# Minibinder variants against Immunity protein 22

The target is Immunity protein 22 from Actinomycetes.

Target sequence: MFTVGFFGTYAYEHGSWKTLSEGELPPLAEPFLWIDIHDSDITSVVYAPAGTGSGVAYLGLTPRTYFENPSASDPTDVLQEAAGLAEWWALSRSGDVPAKQAELLAFLAEDEDPNAFEWAESEDVAEIDDGEVFVEVKTRRFLAALDLPVPDGLS

Starting binder sequence: GKIENLEVNIYIFLSGEGYAIVVKLINREEDGEEEPRESPRLSLYSEDEEILKELEEEIEEVIEEADSFEELVEKAMELFEKYDEIVEELQ

In silico complex, binder last:
């Protein structure tokens, strides 16, 4: 069975996930976490309260990297967003905040030159983790790192 | 090929007990004023790596021959359907 890329939009609010129309970001009560997955390439994460962060982070690729367009997203500071997300996590959890920040940092996409990563078609078959190929896999792992359930549509 | 500003992303990699191919095609505007056109991200799993290499070769031929991005995407999807049937028949 061949597949096409994954799209999905979800909001975590009041302790549970709800499924939204593609790309919909309605008014949400804080604290919330909103995710949007584009074609298995980009997960956009909007979270509030943002704390130290800006309230926006990405997994996989950033929009400005993916579209080669500075207007597609603001520049990303992954250290800032890891801190903000760890603070968001700590709103309802007890634990080692600096350790959580370091763990979350590993998931976050940096702005990159789109040509900096090439598999090179001349390479033999590579053994690559599915989370580096399909952003929805990385997203499920990211949600686990936040101690959140996975939305039904994402499993 | 005939299509200018075409980004071709083709990957074959180990997946589970076999292999997967992923294809993503993006057609960017020259000055970046509009968002690029993109194909769906297409993937296919097979325990037979050679089938996936044949699919890759046919995709590369269509890239060279297609007259437009829309034609390229249509033909790429047709190739994925064709090879999906081939993989299913070998099970």
């Amino acid at each position: 069975m061949f597949t096409v890329g994954f799209f999905g939009t979800y909001a975590y609010e009041h302790g549970s996930w709800k499924t939204l129309s593609e790309g919909e970001l309605p008014p949400l009560a804080e604290p919330f976490l909103w995710i949007d997955i584009h074609d298995s390439d980009i997960t956009s994460v909007v979270y509030a309260p943002a704390g130290t962060g800006s309230g926006v982070a990405y997994l996989g690729l950033t929009p400005r990297t993916y579209f080669e367009n500075p207007s597609a997203s603001d520049p990303t500071d992954v250290l800032q967003e890891a801190a903000g997300l760890a603070e968001w996590w700590a709103l309802s959890r007890s634990g080692d905040v600096p350790a959580k920040q370091a763990e979350l940092l590993a998931f976050l996409a940096e702005d990159e030159d789109p040509n900096a990563f090439e598999w090179a078609e001349s390479e033999d078959v590579a053994e690559i983790d599915d989370g580096e190929v399909f952003v929805e896999v990385k997203t499920r792992r990211f949600l686990a790192a936040l101690d959140l359930p996975v939305p039904d549509g994402l499993s | 090929g005939k299509i200018e500003n075409l980004e071709v992303n083709i990957y074959i990699f180990l997946s589970g007990e076999g292999y997967a191919i992923v294809v993503k095609l993006i057609n960017r505007e020259e000055d970046g004023e509009e968002e690029p056109r993109e194909s769906p991200r297409l993937s296919l799993y097979s325990e037979d790596e050679e089938i996936l290499k044949e699919l890759e070769e046919e995709i590369e031929e269509v890239i060279e021959e297609a007259d437009s991005f829309e034609e390229l995407v249509e033909k790429a999807m047709e190739l994925f359907e064709k090879y999906d049937e081939i993989v299913e028949e070998l099970q």

Every structure and every effect on binding described here is a computational call, drawn from a predicted interface rather than a measurement.

## 1. F13Y

F13Y, in the binder's first strand, is computed to be unfavorable relative to the starting design. Binder Phe13 rests against target Val133 and Phe134, whereas the tyrosine variant cannot be placed on the target with confidence. A hydroxyl may be costly beside these nonpolar residues when it finds no partner, but there are no new contacts to confirm this. The starting design remains the current lead.

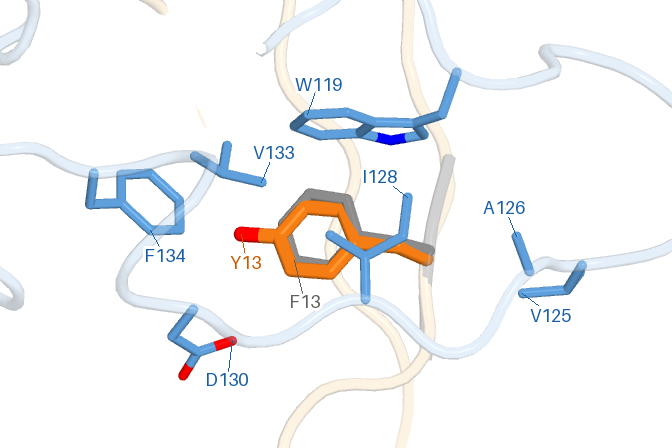
F13Y, with the old side chain in gray, the new one in orange and target residues, including Asp130, Val133 and Phe134, in blue. In every panel, a dashed line is a polar contact in that particular model; the text follows the consensus of the predictions, so the two can differ.

## 2. Y45R

In the binder's third strand, Y45R is computed to be strongly favorable. Tyr45 has no persistent contact with the target, while Arg45 forms a salt bridge with target Asp130 and a backbone hydrogen bond with target Met1. Pairing with the acidic side chain plausibly helps secure this strand along the target's N-terminus.

Elsewhere, binder Leu14 and Ser43 gain hydrogen bonds to the backbone of target Ile128 and Thr3, respectively, while binder Arg41 and Asp84 lose theirs to target Ser40 and Met1. This variant becomes the current lead.

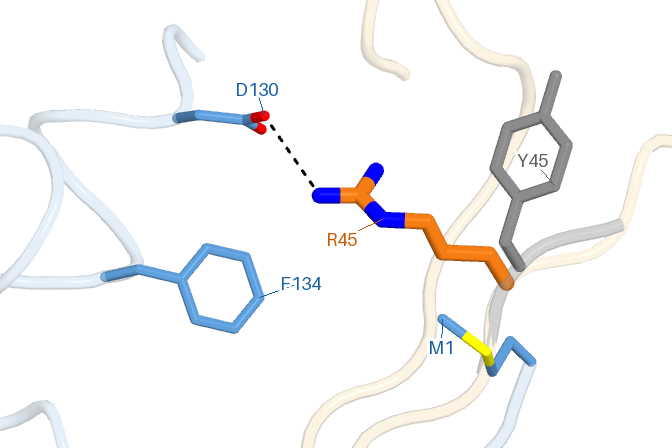
Y45R with target Met1, Asp130 and Phe134.

## 3. Y11F/F13Y/E34G

Together, Y11F/F13Y/E34G are computed to be favorable. In the first strand, binder residue 11 loses its hydroxyl and shifts its packing from target Phe117 and Trp119 to Val133. Binder residue 13 stays against target Ile128 and Val133 and, as tyrosine, adds a hydrogen bond to Asp130. The binder's loop residue Glu34 only grazes target Asn69, and Gly34 has no lasting contact. Binder Ile12 and Glu49 also gain packing against target Val125.

No single mutation can take the credit. Because F13Y alone is unfavorable in the starting design, its effect seems to depend on its surroundings, perhaps on Phe11 or Arg45 helping the hydroxyl meet target Asp130. All three mutations pass into the current lead.

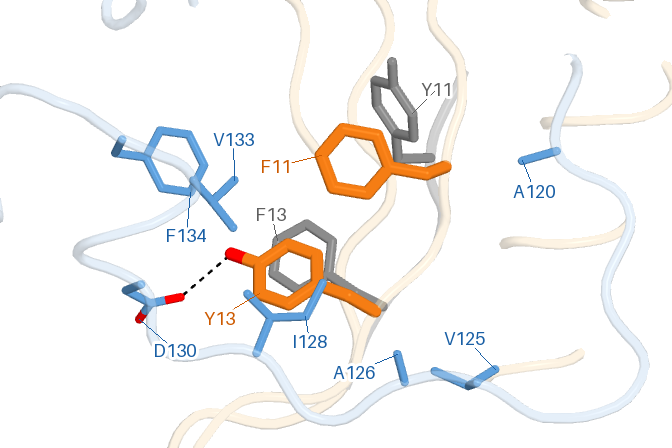
Y11F/F13Y with target residues including Val125, Ile128, Asp130 and Val133.

## 4. L14R

L14R is computed to be neutral. Both leucine and arginine at this first-strand position form backbone hydrogen bonds with target Ala126 and Ile128. Arginine adds packing and a salt bridge with target Glu127, which also gains a hydrogen bond from the backbone of binder Gly16. The backbone pairing may matter more here than the side chain. The current lead keeps Leu14.

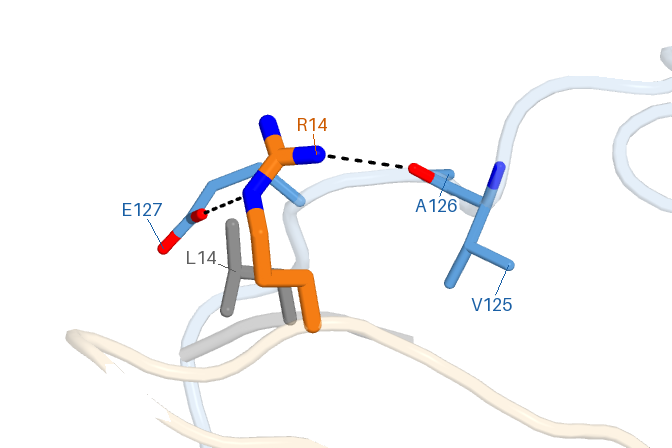
L14R beside target Val125, Ala126 and Glu127.

## 5. E7Y

No appreciable change is computed for E7Y, also in the first strand. Binder Glu7 lies near the like charge of target Glu68, and Tyr7 removes that pairing but only brushes the glutamate. Binder Glu38 moves its packing from target Tyr66 to Phe67, and binder Arg41 gains packing against target Asp41. The apparent repulsion probably costs little, and the mutation is not carried forward.

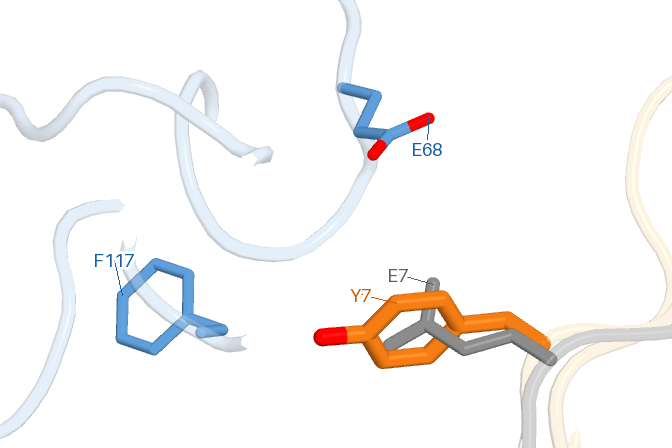
E7Y with target Glu68 and Phe117.

## 6. L14I

Against the current lead, L14I is computed to be neutral. Binder Ile14 preserves the backbone bonds to target Ala126 and Ile128 and lies against Val125, Ala126 and Glu127. Around target Met1, binder Asp84 and Glu88 gain contacts as Leu44 and Arg45 lose them, and binder Glu49 loses its packing with target Val125. These changes may offset one another, and the result again suggests that position 14 works mainly through its backbone. Leu14 stays.

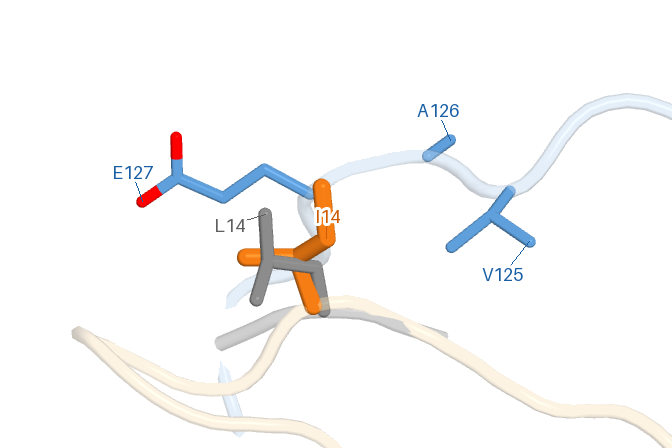
L14I alongside target Val125, Ala126 and Glu127.

## 7. M77K

M77K, in the binder's second helix, is computed to make essentially no difference. Methionine and lysine each make only glancing contact with target Phe2, so the position is probably too peripheral for the new charge to matter. The current lead is unchanged.

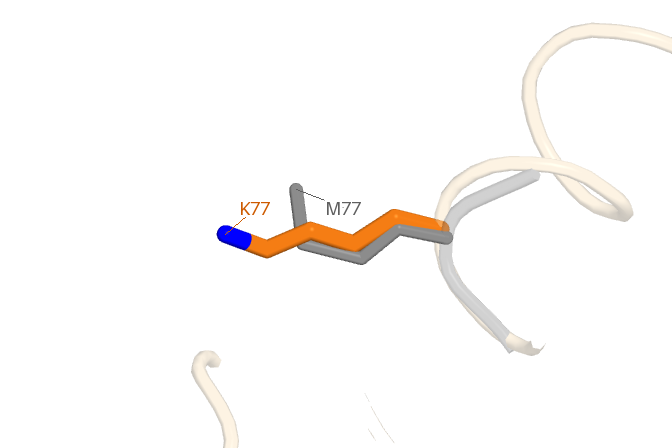
M77K, with no target residue near enough to be drawn.

## 8. R41K

The mutation R41K, in the loop before the binder's third strand, is computed to be favorable. Lysine retains arginine's salt bridge with target Asp41, its backbone hydrogen bonds with Gly5 and Asp39, and its hydrogen bond to the backbone of Val133. What changes is the packing, which moves from target Asp39, Ser40 and Val133 to Asp41 and Phe134. The compact amine may suit this site better than a broad guanidinium group while supplying the same charge. Lys41 joins the current lead.

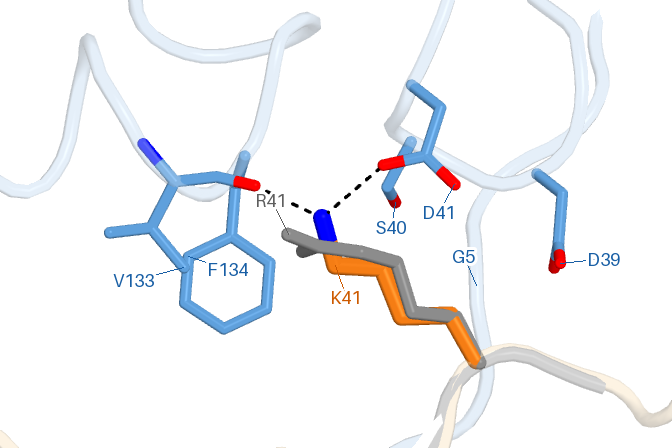
R41K among target Gly5, Asp39, Ser40, Asp41, Val133 and Phe134.

## 9. R28K

The computed effect of R28K is neutral. From a binder loop, Arg28 forms a salt bridge and packs with target Glu68, and it hydrogen bonds to the backbone of Tyr66 and Phe67. Lysine keeps only the Glu68 contacts, while binder Ile26 gains packing against target Tyr66. The lost bonds appear either dispensable or compensated. The current lead retains Arg28.

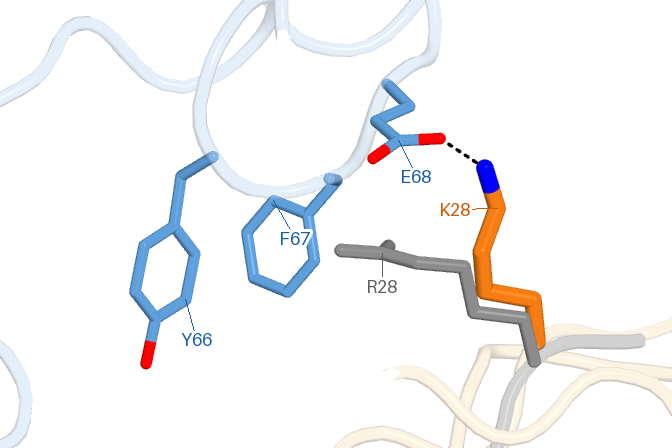
R28K with target Tyr66, Phe67 and Glu68.

## 10. I12V

Shortening a first-strand side chain with I12V is computed to be neutral. Valine sits against target Val125 as isoleucine does, although binder Ser15 loses its hydrogen bond to target Asp130. The smaller branched side chain seems sufficient for this nonpolar contact, but the mutation is not adopted.

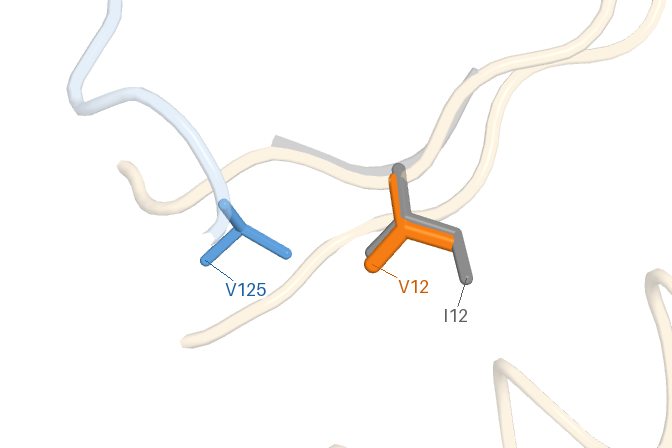
I12V next to target Val125.

## 11. R28H

R28H is computed to leave binding about where it is. Binder His28 packs with target Glu68 and hydrogen bonds to it, giving up arginine's salt bridge and its bonds to the backbone of target Tyr66 and Phe67. Binder Ile26 again gains contact with Tyr66. Taken with R28K, this suggests that a polar contact with Glu68 can serve without a salt bridge. Arg28 remains in the current lead.

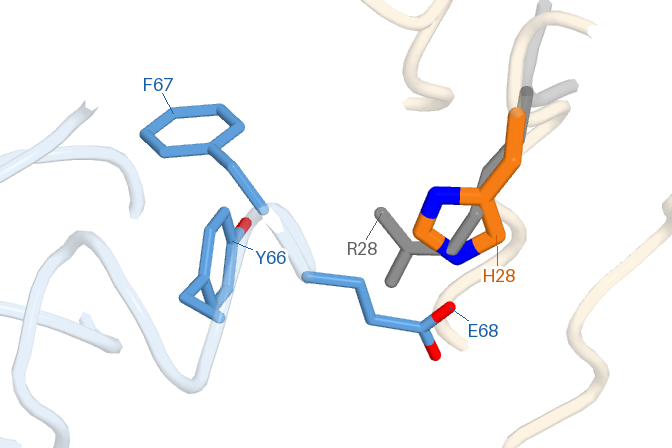
R28H near target Tyr66, Phe67 and Glu68.

## 12. P36M

For the loop mutation P36M, the computed outcome is neutral. Binder Pro36 lies against target Phe67, and the longer methionine reaches Tyr66 as well. The wider contact might be offset by the cost of ordering a more flexible residue. The current lead keeps its proline.

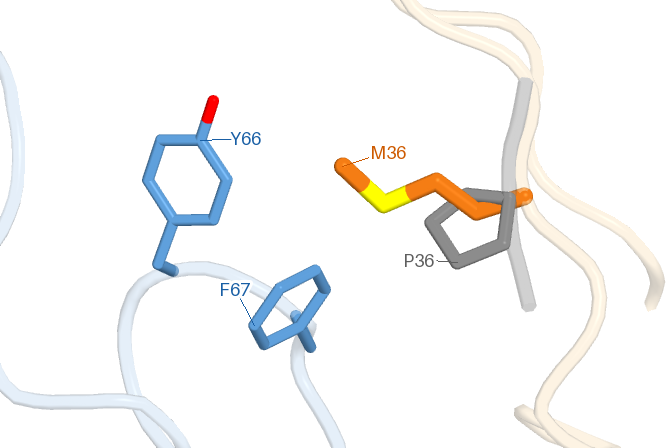
P36M with target Tyr66 and Phe67.

## 13. I12K/L42A/E49N

The I12K/L42A/E49N variant is computed to be strongly unfavorable. In the current lead, Ile12 in the first strand and Glu49 in the first helix both touch target Val125, while Leu42 in the third strand meets target Phe2. The variant has no reliably predicted binding arrangement, so its contacts are unknown. Placing a charge beside Val125 and trimming the hydrophobic surface at Phe2 are both plausible causes, but the three mutations cannot be separated. None is kept.

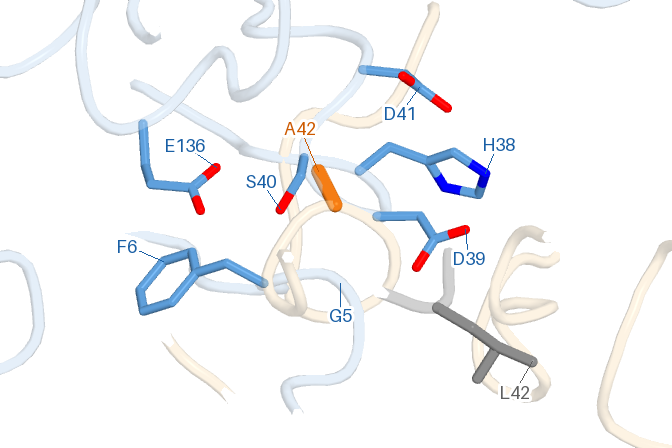
L42A, with the variant laid onto the earlier design's pose, near target residues including Gly5, Phe6, His38 and Asp41.

## 14. R28Y/K41Q/E49P

A strongly unfavorable effect is computed for R28Y/K41Q/E49P. In the current lead, Arg28 and Lys41 form salt bridges with target Glu68 and Asp41, respectively, and binder Glu49 rests against target Val125. The variant's position on the target is too uncertain to assign contacts.

Glutamine cannot replace lysine's charge, proline may disturb the binder's first helix, and tyrosine may fit poorly where lysine and histidine are tolerated. Any of these could contribute. The current lead stands.

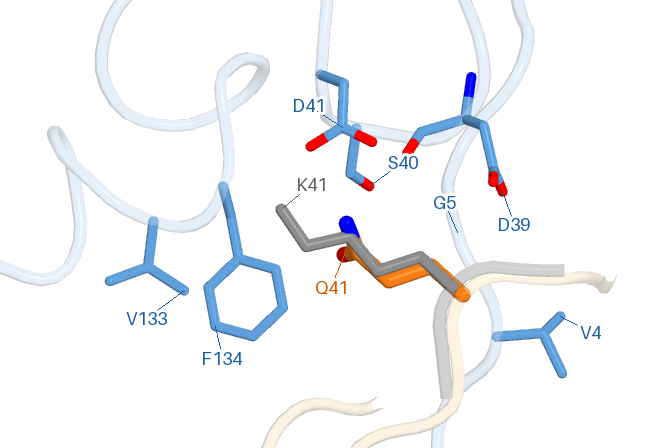
K41Q, with the variant laid onto the earlier design's pose, near target residues including Asp39, Asp41, Val133 and Phe134.

## 15. S43A

S43A, in the third strand, is computed to be neutral. Binder Ala43 loses serine's side-chain hydrogen bond to target Thr3 but keeps the backbone bond to that residue and the packing with target Phe134. The hydroxyl therefore seems to add little. The current lead keeps Ser43.

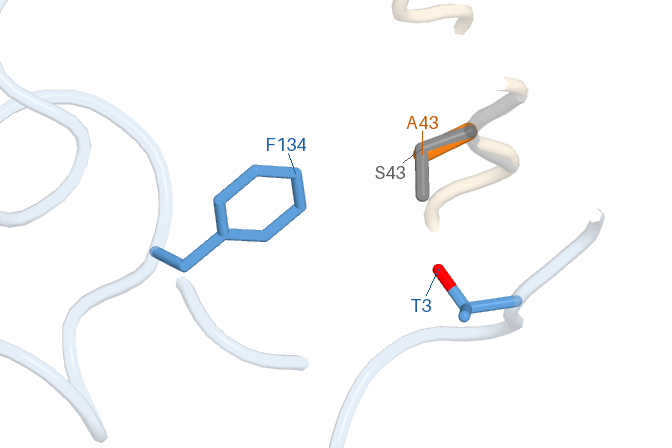
S43A with target Thr3 and Phe134.

## The resulting design

The best design overall is the variant from section 8, which carries Y11F/F13Y/E34G/R41K/Y45R. Its interface is predicted with confidence and is computed to be far more favorable than that of the starting design.

Final binder sequence: GKIENLEVNIFIYLSGEGYAIVVKLINREEDGEGEPRESPKLSLRSEDEEILKELEEEIEEVIEEADSFEELVEKAMELFEKYDEIVEELQ

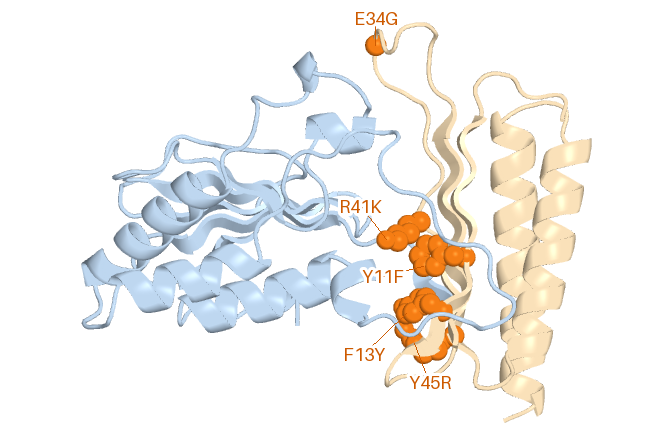
The whole final complex, with the target in pale blue, the binder in pale orange and the side chains that differ from the start as orange spheres.

## What this target wants from a binder

The predictions favor backbone pairing with two stretches of the target. Binder residues 41, 43 and 45 pair with target Gly5, Thr3 and Met1, and binder residue 14 pairs with target Ala126 and Ile128. Two basic binder side chains give the clearest gains: arginine at 45 facing target Asp130, and lysine in preference to arginine at 41 facing target Asp41.

Around these, the favored interface is largely nonpolar. Binder Phe11 and Tyr13 cover target Trp119, Ile128 and Val133, with the tyrosine also bonding to Asp130, though this pair is supported only in combination with Gly34 and Arg45. Isoleucine or valine at binder position 12 suits target Val125, and binder Leu42, Leu44 and Phe80 gather around target Phe2.

The predictions argue against introducing Tyr13 alone into the starting design, and against combinations that strip hydrophobic side chains from binder positions 12 and 42, or that remove the charges at 28 and 41 while putting proline in the first helix. Both combinations also replace binder Glu49, whose own importance is unresolved. The substitutions tried at binder positions 7, 14, 36, 43 and 77, and lysine or histidine at 28, are tolerated but bring no predicted gain in binding, even where they add contacts.